The most distinctive residue of this site is an arginine, set on a helix among alanines and a leucine, beside a stretch of loop rich in glycine and serine. It belongs to a DUF3343 domain-containing protein from a Planctomycetota bacterium, and the binder is an antibody Fv. Nothing here is measured in a lab: structures and outcomes alike come from prediction.

Target sequence: MSHKAGVLLVFQSIHQVLAAEKVLVEGGVSSDLVPVPKEVSPNCGMAIVIAAGDRARALALLERTPPLRMMEDWAP

Starting design: VH: EVQLLESGGGLVQPGGSLRLSCAASGFTYNIINSAWVRQAPGKGLEWVSLLKAKDGRKYYADSVKGRFTISRDNSKNTLFLQMNRLRVEDTAVYFCVRIGSSSSYPMTLWGRGTLVTVSS VL: DIQMTQSPSTLSASVGDRVTMTCRASQTIYDFLAWYQQKPGKAPKLLIYQADTLASGIPSRFSGSGSGTEFTLTISSLQPDDVATYYCQQYLRRYTFGLGTKVEIK

This is the structural model for those sequences.
């Protein structure tokens, strides 16, 4: 299985994760909701993974709901 | 050779149905996003529908939402557009398109198109 | 929806001329802009994506520029084979095409 390079989008709350997912889905960006450890997201146990090729478009779509943090080359 | 071949166009009365097919060769639909774009005679291009390969999500232009359904049959490597409750304004050449290998690319490969005429 | 406005609607020029056409988006689309060429009776063909990146197999006389809301397609030296209608398309949010610029030889 080839390693999938991904981008993890971390938000401050589950509310923000769900709002961001809605924006990405409406914009046609495929995304996965994934559980993450407290070290990655102290206030929320969930984050969003997108394909690396979607990074620029996802960030453009999320200008009104920006992630708190973004982690490149994410692999679970 | 990478090719897209549409079929299923024809003449239909308003309220009728048609199913368009698009056979792909040289790539597989299960890993590549695909779409339908139409062009009314003498008019510009209008995106109709998108099928995302990764998550299977389907997207529709407002003008066709609820009437058209995009789908694929991976065993036949074929994309479909089921068109129901057709209207005169749906008259167009319908193009099957491939989105680039990255989801951030536009429409990189177009079929030759198939004509749908909706008239009494 | 993001509206795309192309100008001019028709452009007449001589072989060898530098021709320029424009595309404006109703809101920022960053660089998520593509250009297509369509000849009568044929399917569109991708010329440029990401506003300024030339697609594979497209002659270098075609170039694109712009970002945000204003974009330009330039043909540095018009050839007879370039007679066609040119469409811009945003692909940030779904897909929206401009109405096209028809290029003719005088």
């Amino acid at each position: 299985m080839s390693h999938k390079a991904g981008v993890l989008l971390v938000f401050q709350s589950i509310h923000q994760v769900l709002a961001a997912e809605k924006v990405l889905v409406e914009g046609g960006v495929s995304s996965d909701l994934v559980p993450v450890p407290k070290e990655v997201s102290p206030n929320c146990g969930m984050a969003i993974v997108i394909a690396a090729g979607d990074r620029a478009r996802a960030l453009a779509l999320l200008e009104r709901t920006p992630p708190l943090r973004m982690m490149e080359d994410w692999a679970p | 050779e990478v090719q897209l071949l549409e079929s299923g166009g024809g003449l239909v009365q308003p309220g009728g149905s048609l199913r368009l097919s698009c056979a792909a060769s040289g790539f597989t639909y299960n890993i590549i996003n695909s779409a339908w774009v139409r062009q009314a005679p003498g008019k510009g291009l209008e995106w109709v529908s998108l099928l995302k390969a990764k998550d299977g999500r389907k997207y529709y232009a407002d003008s066709v939402k609820g009437r058209f359904t995009i789908s694929r049959d991976n065993s036949k490597n074929t994309l479909f557009l089921q068109m129901n409750r057709l209207r005169v304004e749906d008259t167009a050449v319908y193009f099957c398109v491939r989105i680039g290998s990255s989801s951030s690319y536009p429409m990189t490969l177009w079929g030759r198109g198939t004509l749908v005429t909706v008239s009494s | 929806d993001i509206q795309m406005t192309q100008s001019p609607s028709t452009l007449s020029a001589s072989v060898g001329d530098r021709v320029t056409m424009t595309c404006r988006a109703s809101q920022t689309i960053y660089d998520f802009l593509a250009w297509y060429q369509q000849k009568p009776g044929k399917a569109p063909k991708l010329l440029i994506y990401q506003a300024d990146t030339l697609a594979s197999g497209i002659p270098s006389r075609f170039s694109g520029s712009g970002s945000g809301t204003e974009f330009t397609l330039t043909i540095s030296s018009l050839q007879p084979d370039d007679v066609a209608t040119y469409y811009c398309q945003q692909y940030l949010r779904r897909y929206t095409f401009g109405l096209g610029t028809k290029v003719e030889i005088k």

Binder residues carry H: or L: for the heavy or light chain, numbered sequentially along each, and unprefixed residues are the target's. At the start, CDR-H2 lies along the target from Val25 to Asp32, CDR-H3 reaches Asp54, and the light chain covers Ala56, Arg57, Ala60, Leu61 and Glu63. Each variant is compared with the baseline, the best design so far.

## Variant 1

The H:Asp55→Glu/H:Ser102→Lys/L:Tyr30→Asp replacements reduce predicted affinity for the target. In the baseline, H:Asp55 hydrogen-bonds to Ser30, H:Ser102 grazes Gly53, and L:Tyr30 rests on Ala60 while hydrogen-bonding to Glu63. The variant cannot be placed reliably, so its contacts are unknown. Trading that tyrosine for an acid near Glu63 is a plausible cost, but three simultaneous changes leave the cause open.

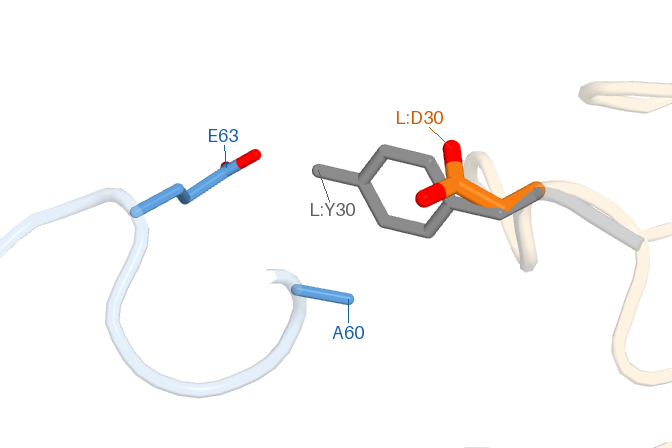
L:Tyr30→Asp near Ala60 and Glu63, with the variant laid onto the earlier pose, the old side chain in gray, the new one in orange and target residues in blue. These views use one predicted model apiece and draw its polar contacts as dashes; some don't hold up in repeat predictions, and the text doesn't count them.

## Variant 2

With H:Ser103→Asn in place, predicted binding falls. The serine hydrogen-bonds to Asp54, whereas the variant has no dependable pose. Asparagine can also donate hydrogen bonds, so I suspect its extra bulk fits poorly against this loop.

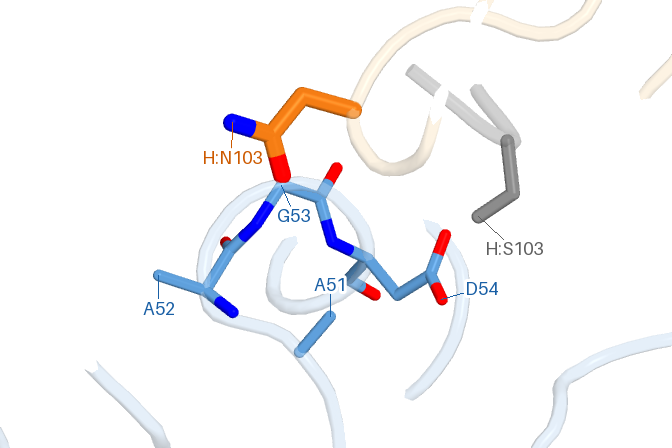
H:Ser103→Asn laid onto the earlier pose, beside target residues Ala51 to Asp54.

## Variant 3

For L:Tyr91→Asp, the computed consequence for complex formation is a gain. The tyrosine only brushes Arg57, while the aspartate makes a salt bridge and a backbone hydrogen bond with it. Giving the arginine a countercharge is the likely benefit.

The surroundings adjust too. H:Tyr105 now lies against Arg57 and hydrogen-bonds to Asp54, which H:Ser103 releases. L:Leu92 picks up Ala60, and H:Lys52 no longer has its positive charge close to Arg57. This becomes the baseline.

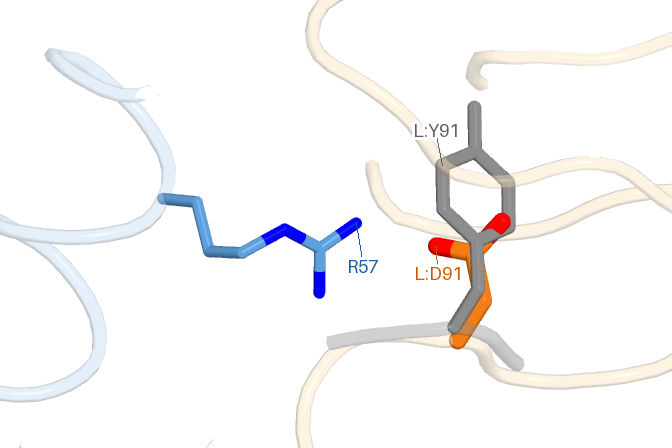
L:Tyr91→Asp beside the target's Arg57.

## Variant 4

In the H:Ser103→Gly/L:Tyr30→Ser/L:Arg93→Val variant, the modelled interaction is weakened. Position H:103 makes only glancing contact before and after. L:Ser30 loses the tyrosine's bond to Glu63 and hardly reaches Ala60, and L:Val93 skims Glu26 and Leu61 where the arginine leaned on Leu61. H:Tyr59 also slips off Gly28. The shorter light-chain side chains probably leave the helix poorly covered, though neither is tested alone.

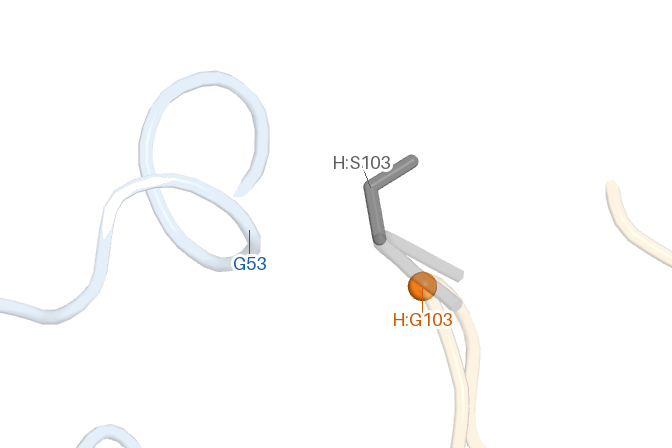
H:Ser103→Gly near the target's Gly53.

## Variant 5

The H:Arg57→Phe/L:Phe32→Lys/L:Leu92→Phe replacements sharply reduce predicted affinity. In the baseline, H:Arg57 lies on Val25 and L:Phe32 on Ala56 and Arg57, while L:Leu92 covers Ala60 and Leu61 and bonds to Arg57 through its backbone. No convincing pose emerges for the variant. A lysine facing the target's arginine could repel it, and a ring at L:92 could crowd the helix, but these effects cannot be separated.

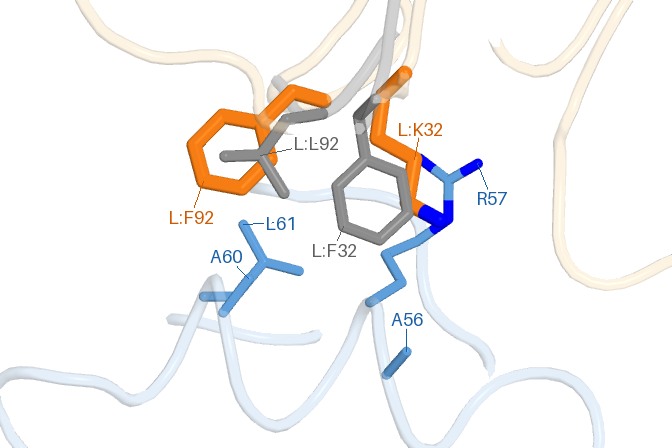
L:Leu92→Phe and L:Phe32→Lys with Ala56, Arg57, Ala60 and Leu61 of the target.

## Variant 6

With H:Lys52→Gln/L:Arg94→Leu in place, predicted binding rises. Glutamine keeps the lysine's hydrogen bond to the Gly28 backbone, and the leucine lightly touches Glu26 and Gly27, where the arginine had no stable partner. H:Lys54 and H:Asp55 settle against Ser30, and H:Lys54 shows the salt bridge to Asp32 seen at the start. Shedding positive charge near an arginine-bearing site may help, although the credit belongs to the pair. Both are carried forward.

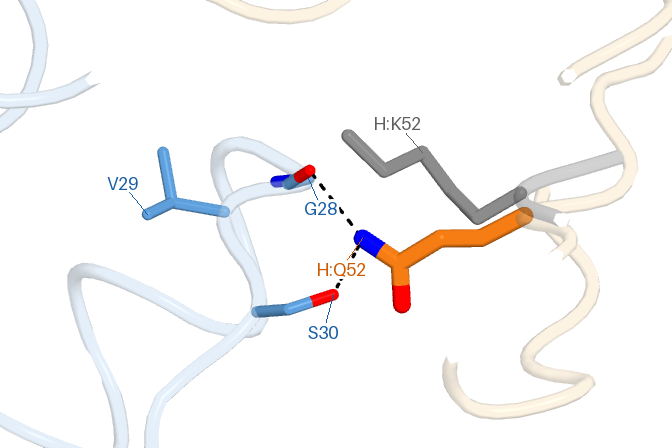
H:Lys52→Gln beside target residues Gly28, Val29 and Ser30.

## Variant 7

For H:Asn30→Ser/H:Ser103→Gly/H:Pro106→Ala, the prediction is a gain in binding. Neither H:30 nor H:106 holds a lasting target contact before or after. H:Gly103 makes a backbone hydrogen bond to Arg57, where the serine merely grazed Gly53, and H:Lys54 eases off Ser30.

The same glycine makes no such bond in variant 4, so context matters. Perhaps losing the proline as well lets CDR-H3 approach differently. All three replacements enter the baseline.

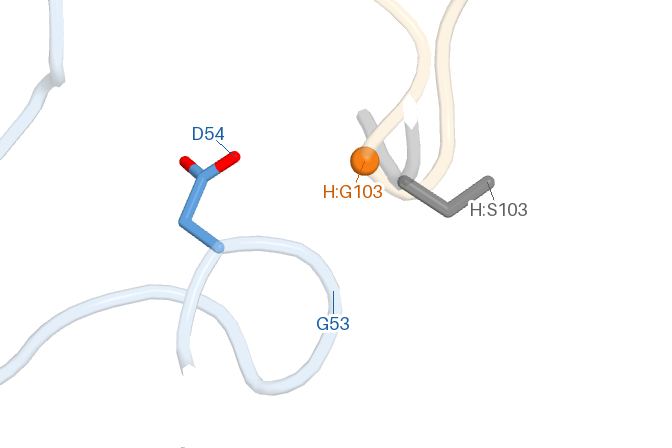
H:Ser103→Gly near Gly53 and Asp54 of the target.

## Variant 8

In the H:Tyr59→Arg variant, the modelled interaction is weakened. Arginine keeps both the packing on Val25 and the hydrogen bond to its backbone, but gives up Gly28. New packing of H:Gln52 on Gly28 and H:Lys54 on Ser30 does not make up the difference. A glycine leaves the backbone exposed, and a flat ring probably covers it better than a flexible, charged chain.

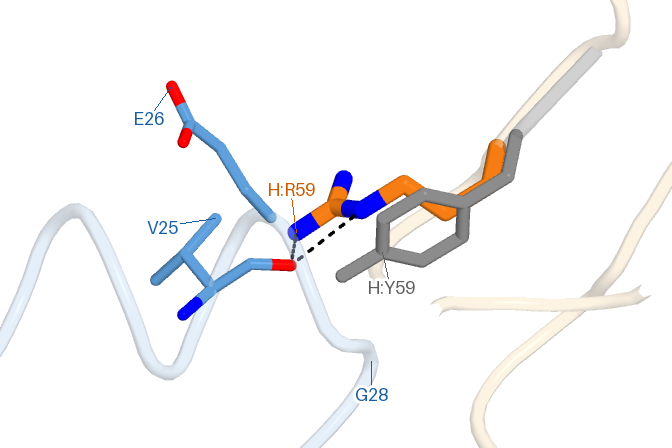
H:Tyr59→Arg with the target's Val25, Glu26 and Gly28.

## Variant 9

The H:Asp55→Glu replacement is predicted to be about neutral for affinity, and the baseline stands. Glutamate still lies against Ser30, but loses the hydrogen bond and brings its charge near Asp32. The contacts look poorer and do not explain the tolerance. The result points toward the other replacements as the trouble in variant 1, albeit on a different background.

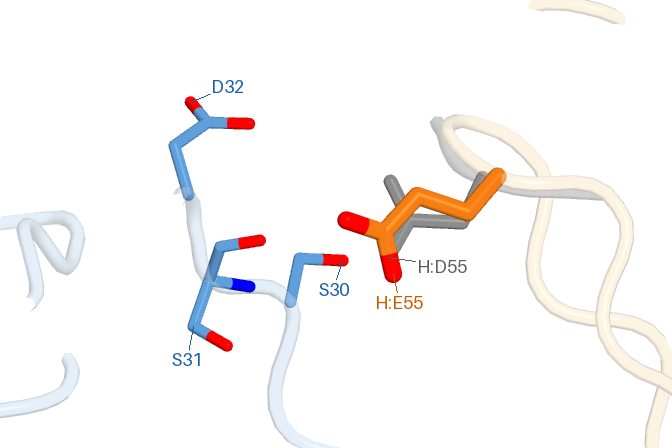
H:Asp55→Glu beside target residues Ser30, Ser31 and Asp32.

## Variant 10

With H:Gln52→Tyr/H:Tyr59→Ile in place, predicted binding falls steeply. In this baseline the glutamine hydrogen-bonds to Ser30 as well as the Gly28 backbone; the new tyrosine instead lies on Gly28 and bonds to the Val29 backbone. Isoleucine scarcely reaches Val25, giving up the packing and hydrogen bond of H:Tyr59, and H:Asp55 loses its bond to Ser30. Either replacement could contribute, but the damage at H:59 fits the preference for tyrosine in variant 8.

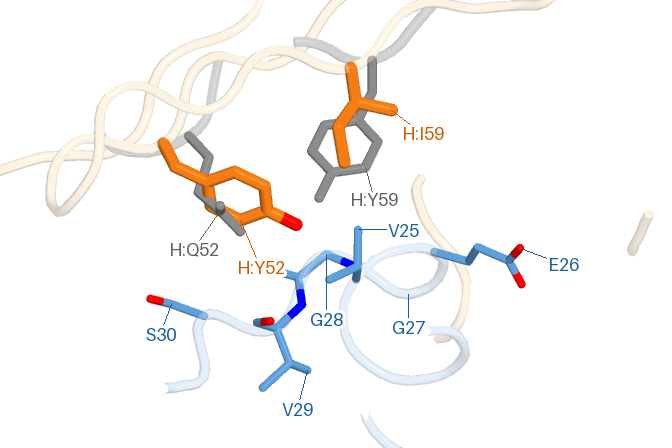
H:Gln52→Tyr and H:Tyr59→Ile along the target from Val25 to Ser30.

## Variant 11

For H:Arg57→Tyr, the computed result is essentially no difference, so the arginine stays. Both side chains rest on Val25. This position seems to supply nonpolar surface, which either an arginine's aliphatic stem or a ring can provide.

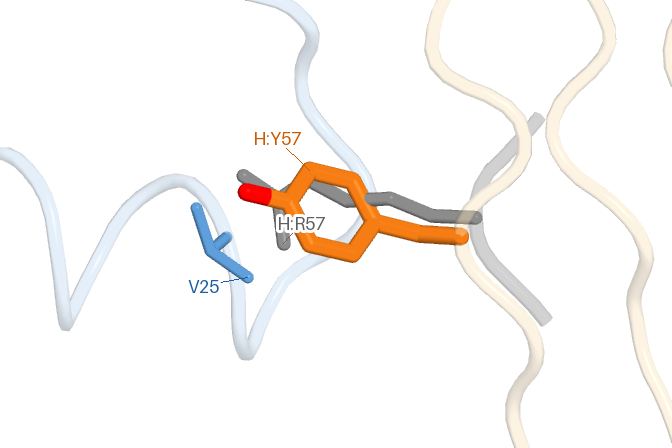
H:Arg57→Tyr next to the target's Val25.

## Variant 12

In the H:Lys54→Gly variant, the modelled interaction is weakened. The salt bridge to Asp32 disappears, glycine finds no lasting contact, and neighbouring H:Asp55 loses its hydrogen bond to Ser30. The lysine probably anchors this end of CDR-H2, and glycine's flexibility may add to the cost.

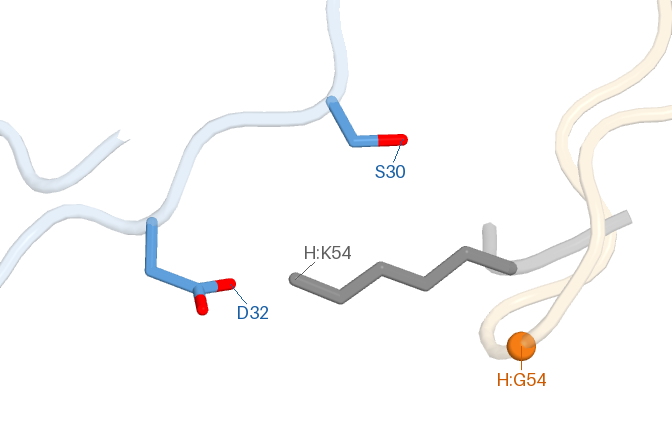
H:Lys54→Gly with Ser30 and Asp32 of the target.

## Variant 13

The H:Asp55→Asn/L:Arg93→Val replacements reduce predicted affinity. Asparagine only brushes Ser30 and Ser31, where aspartate lay against Ser30 and hydrogen-bonded to it. Valine trades the arginine's packing on Leu61 for faint contact with Glu26, Gly27 and Leu61. Since variant 9 tolerates losing the Ser30 bond, lost packing or altered charge is the likelier explanation. L:Val93 also appears in variant 4, which makes it suspect without isolating it.

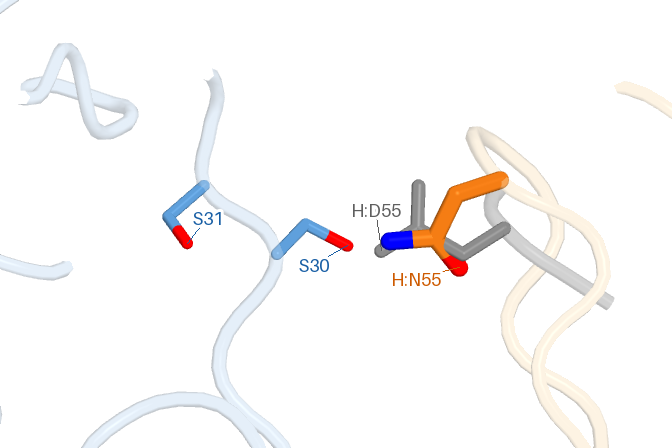
H:Asp55→Asn near the target's Ser30 and Ser31.

## Variant 14

With H:Gln52→Asn/L:Tyr30→Ser/L:Asp91→Asn in place, predicted binding drops a long way. The shorter H:Asn52 keeps the bond to Gly28 but misses Ser30. L:Ser30 again lets go of Glu63 and most of Ala60, and neutral L:Asn91 loses both the salt bridge and the backbone bond to Arg57.

Elsewhere, H:Lys54 leaves Asp32 for Ser30, H:Tyr105 swaps packing on Asp54 for a bond to the Gly53 backbone, and L:Phe32 picks up Ala60. Variant 3 suggests that the missing charge at L:91 matters, but the interface suffers in several places at once.

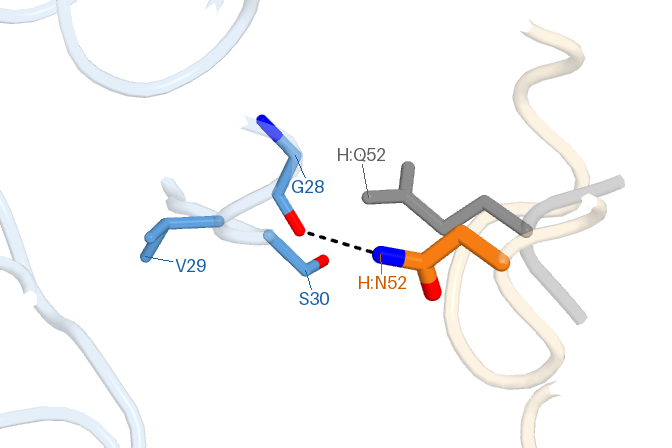
H:Gln52→Asn beside Gly28, Val29 and Ser30 of the target.

## Variant 15

For L:Thr28→Arg, predicted binding stays about level, and the replacement is not kept. Both residues make only passing contact with Glu63. No salt bridge forms, so an opposite charge nearby is apparently not enough at this edge of the site.

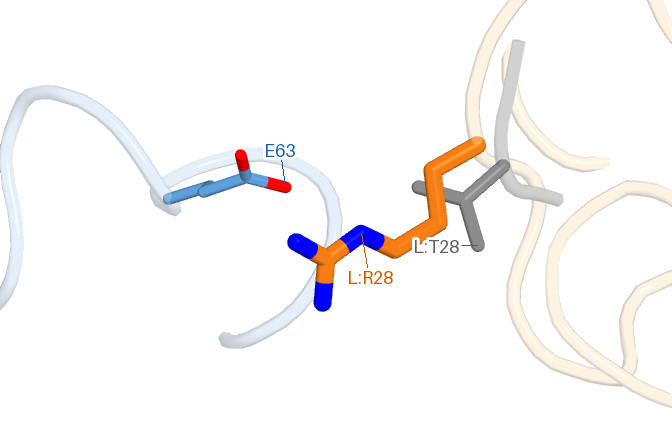
L:Thr28→Arg near the target's Glu63.

## What the target wants

The best design is variant 7, which carries H:Asn30→Ser/H:Lys52→Gln/H:Ser103→Gly/H:Pro106→Ala/L:Tyr91→Asp/L:Arg94→Leu. It is predicted to bind far better than the start, with a confidently modelled interface.

Final design: VH: EVQLLESGGGLVQPGGSLRLSCAASGFTYSIINSAWVRQAPGKGLEWVSLLQAKDGRKYYADSVKGRFTISRDNSKNTLFLQMNRLRVEDTAVYFCVRIGSSGSYAMTLWGRGTLVTVSS VL: DIQMTQSPSTLSASVGDRVTMTCRASQTIYDFLAWYQQKPGKAPKLLIYQADTLASGIPSRFSGSGSGTEFTLTISSLQPDDVATYYCQQDLRLYTFGLGTKVEIK

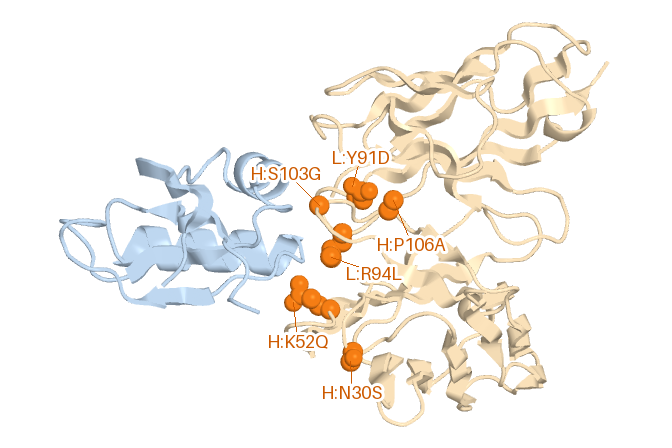
The whole final complex, with the target in pale blue, the binder in pale orange and the side chains that differ from the start as orange spheres.

Above all, the predictions favor a pocket around the target's Arg57. Aspartate at L:91 supplies the countercharge, the rings of L:Phe32 and H:Tyr105 pack against it, and the backbone of H:Gly103 adds a hydrogen bond. H:Tyr105 also holds Asp54. Further along the helix, they favor side chains with reach: L:Tyr30 for Ala60 and Glu63, and L:Leu92 and L:Arg93 for Leu61, though evidence for these comes only from combined replacements.

In CDR-H2, single replacements support tyrosine at H:59, over Val25 and Gly28, and lysine at H:54, opposite Asp32. Glutamine at H:52 spans Gly28 and Ser30. There is latitude at H:55 for either acid, at H:57 for arginine or tyrosine, and at L:28 for threonine or arginine.

The predictions argue against removing the charged partners of Arg57 and Asp32, replacing H:Tyr59, or enlarging H:103. More tentatively, they disfavor shortening the side chains that cover the helix and adding positive charge beside the target's arginine.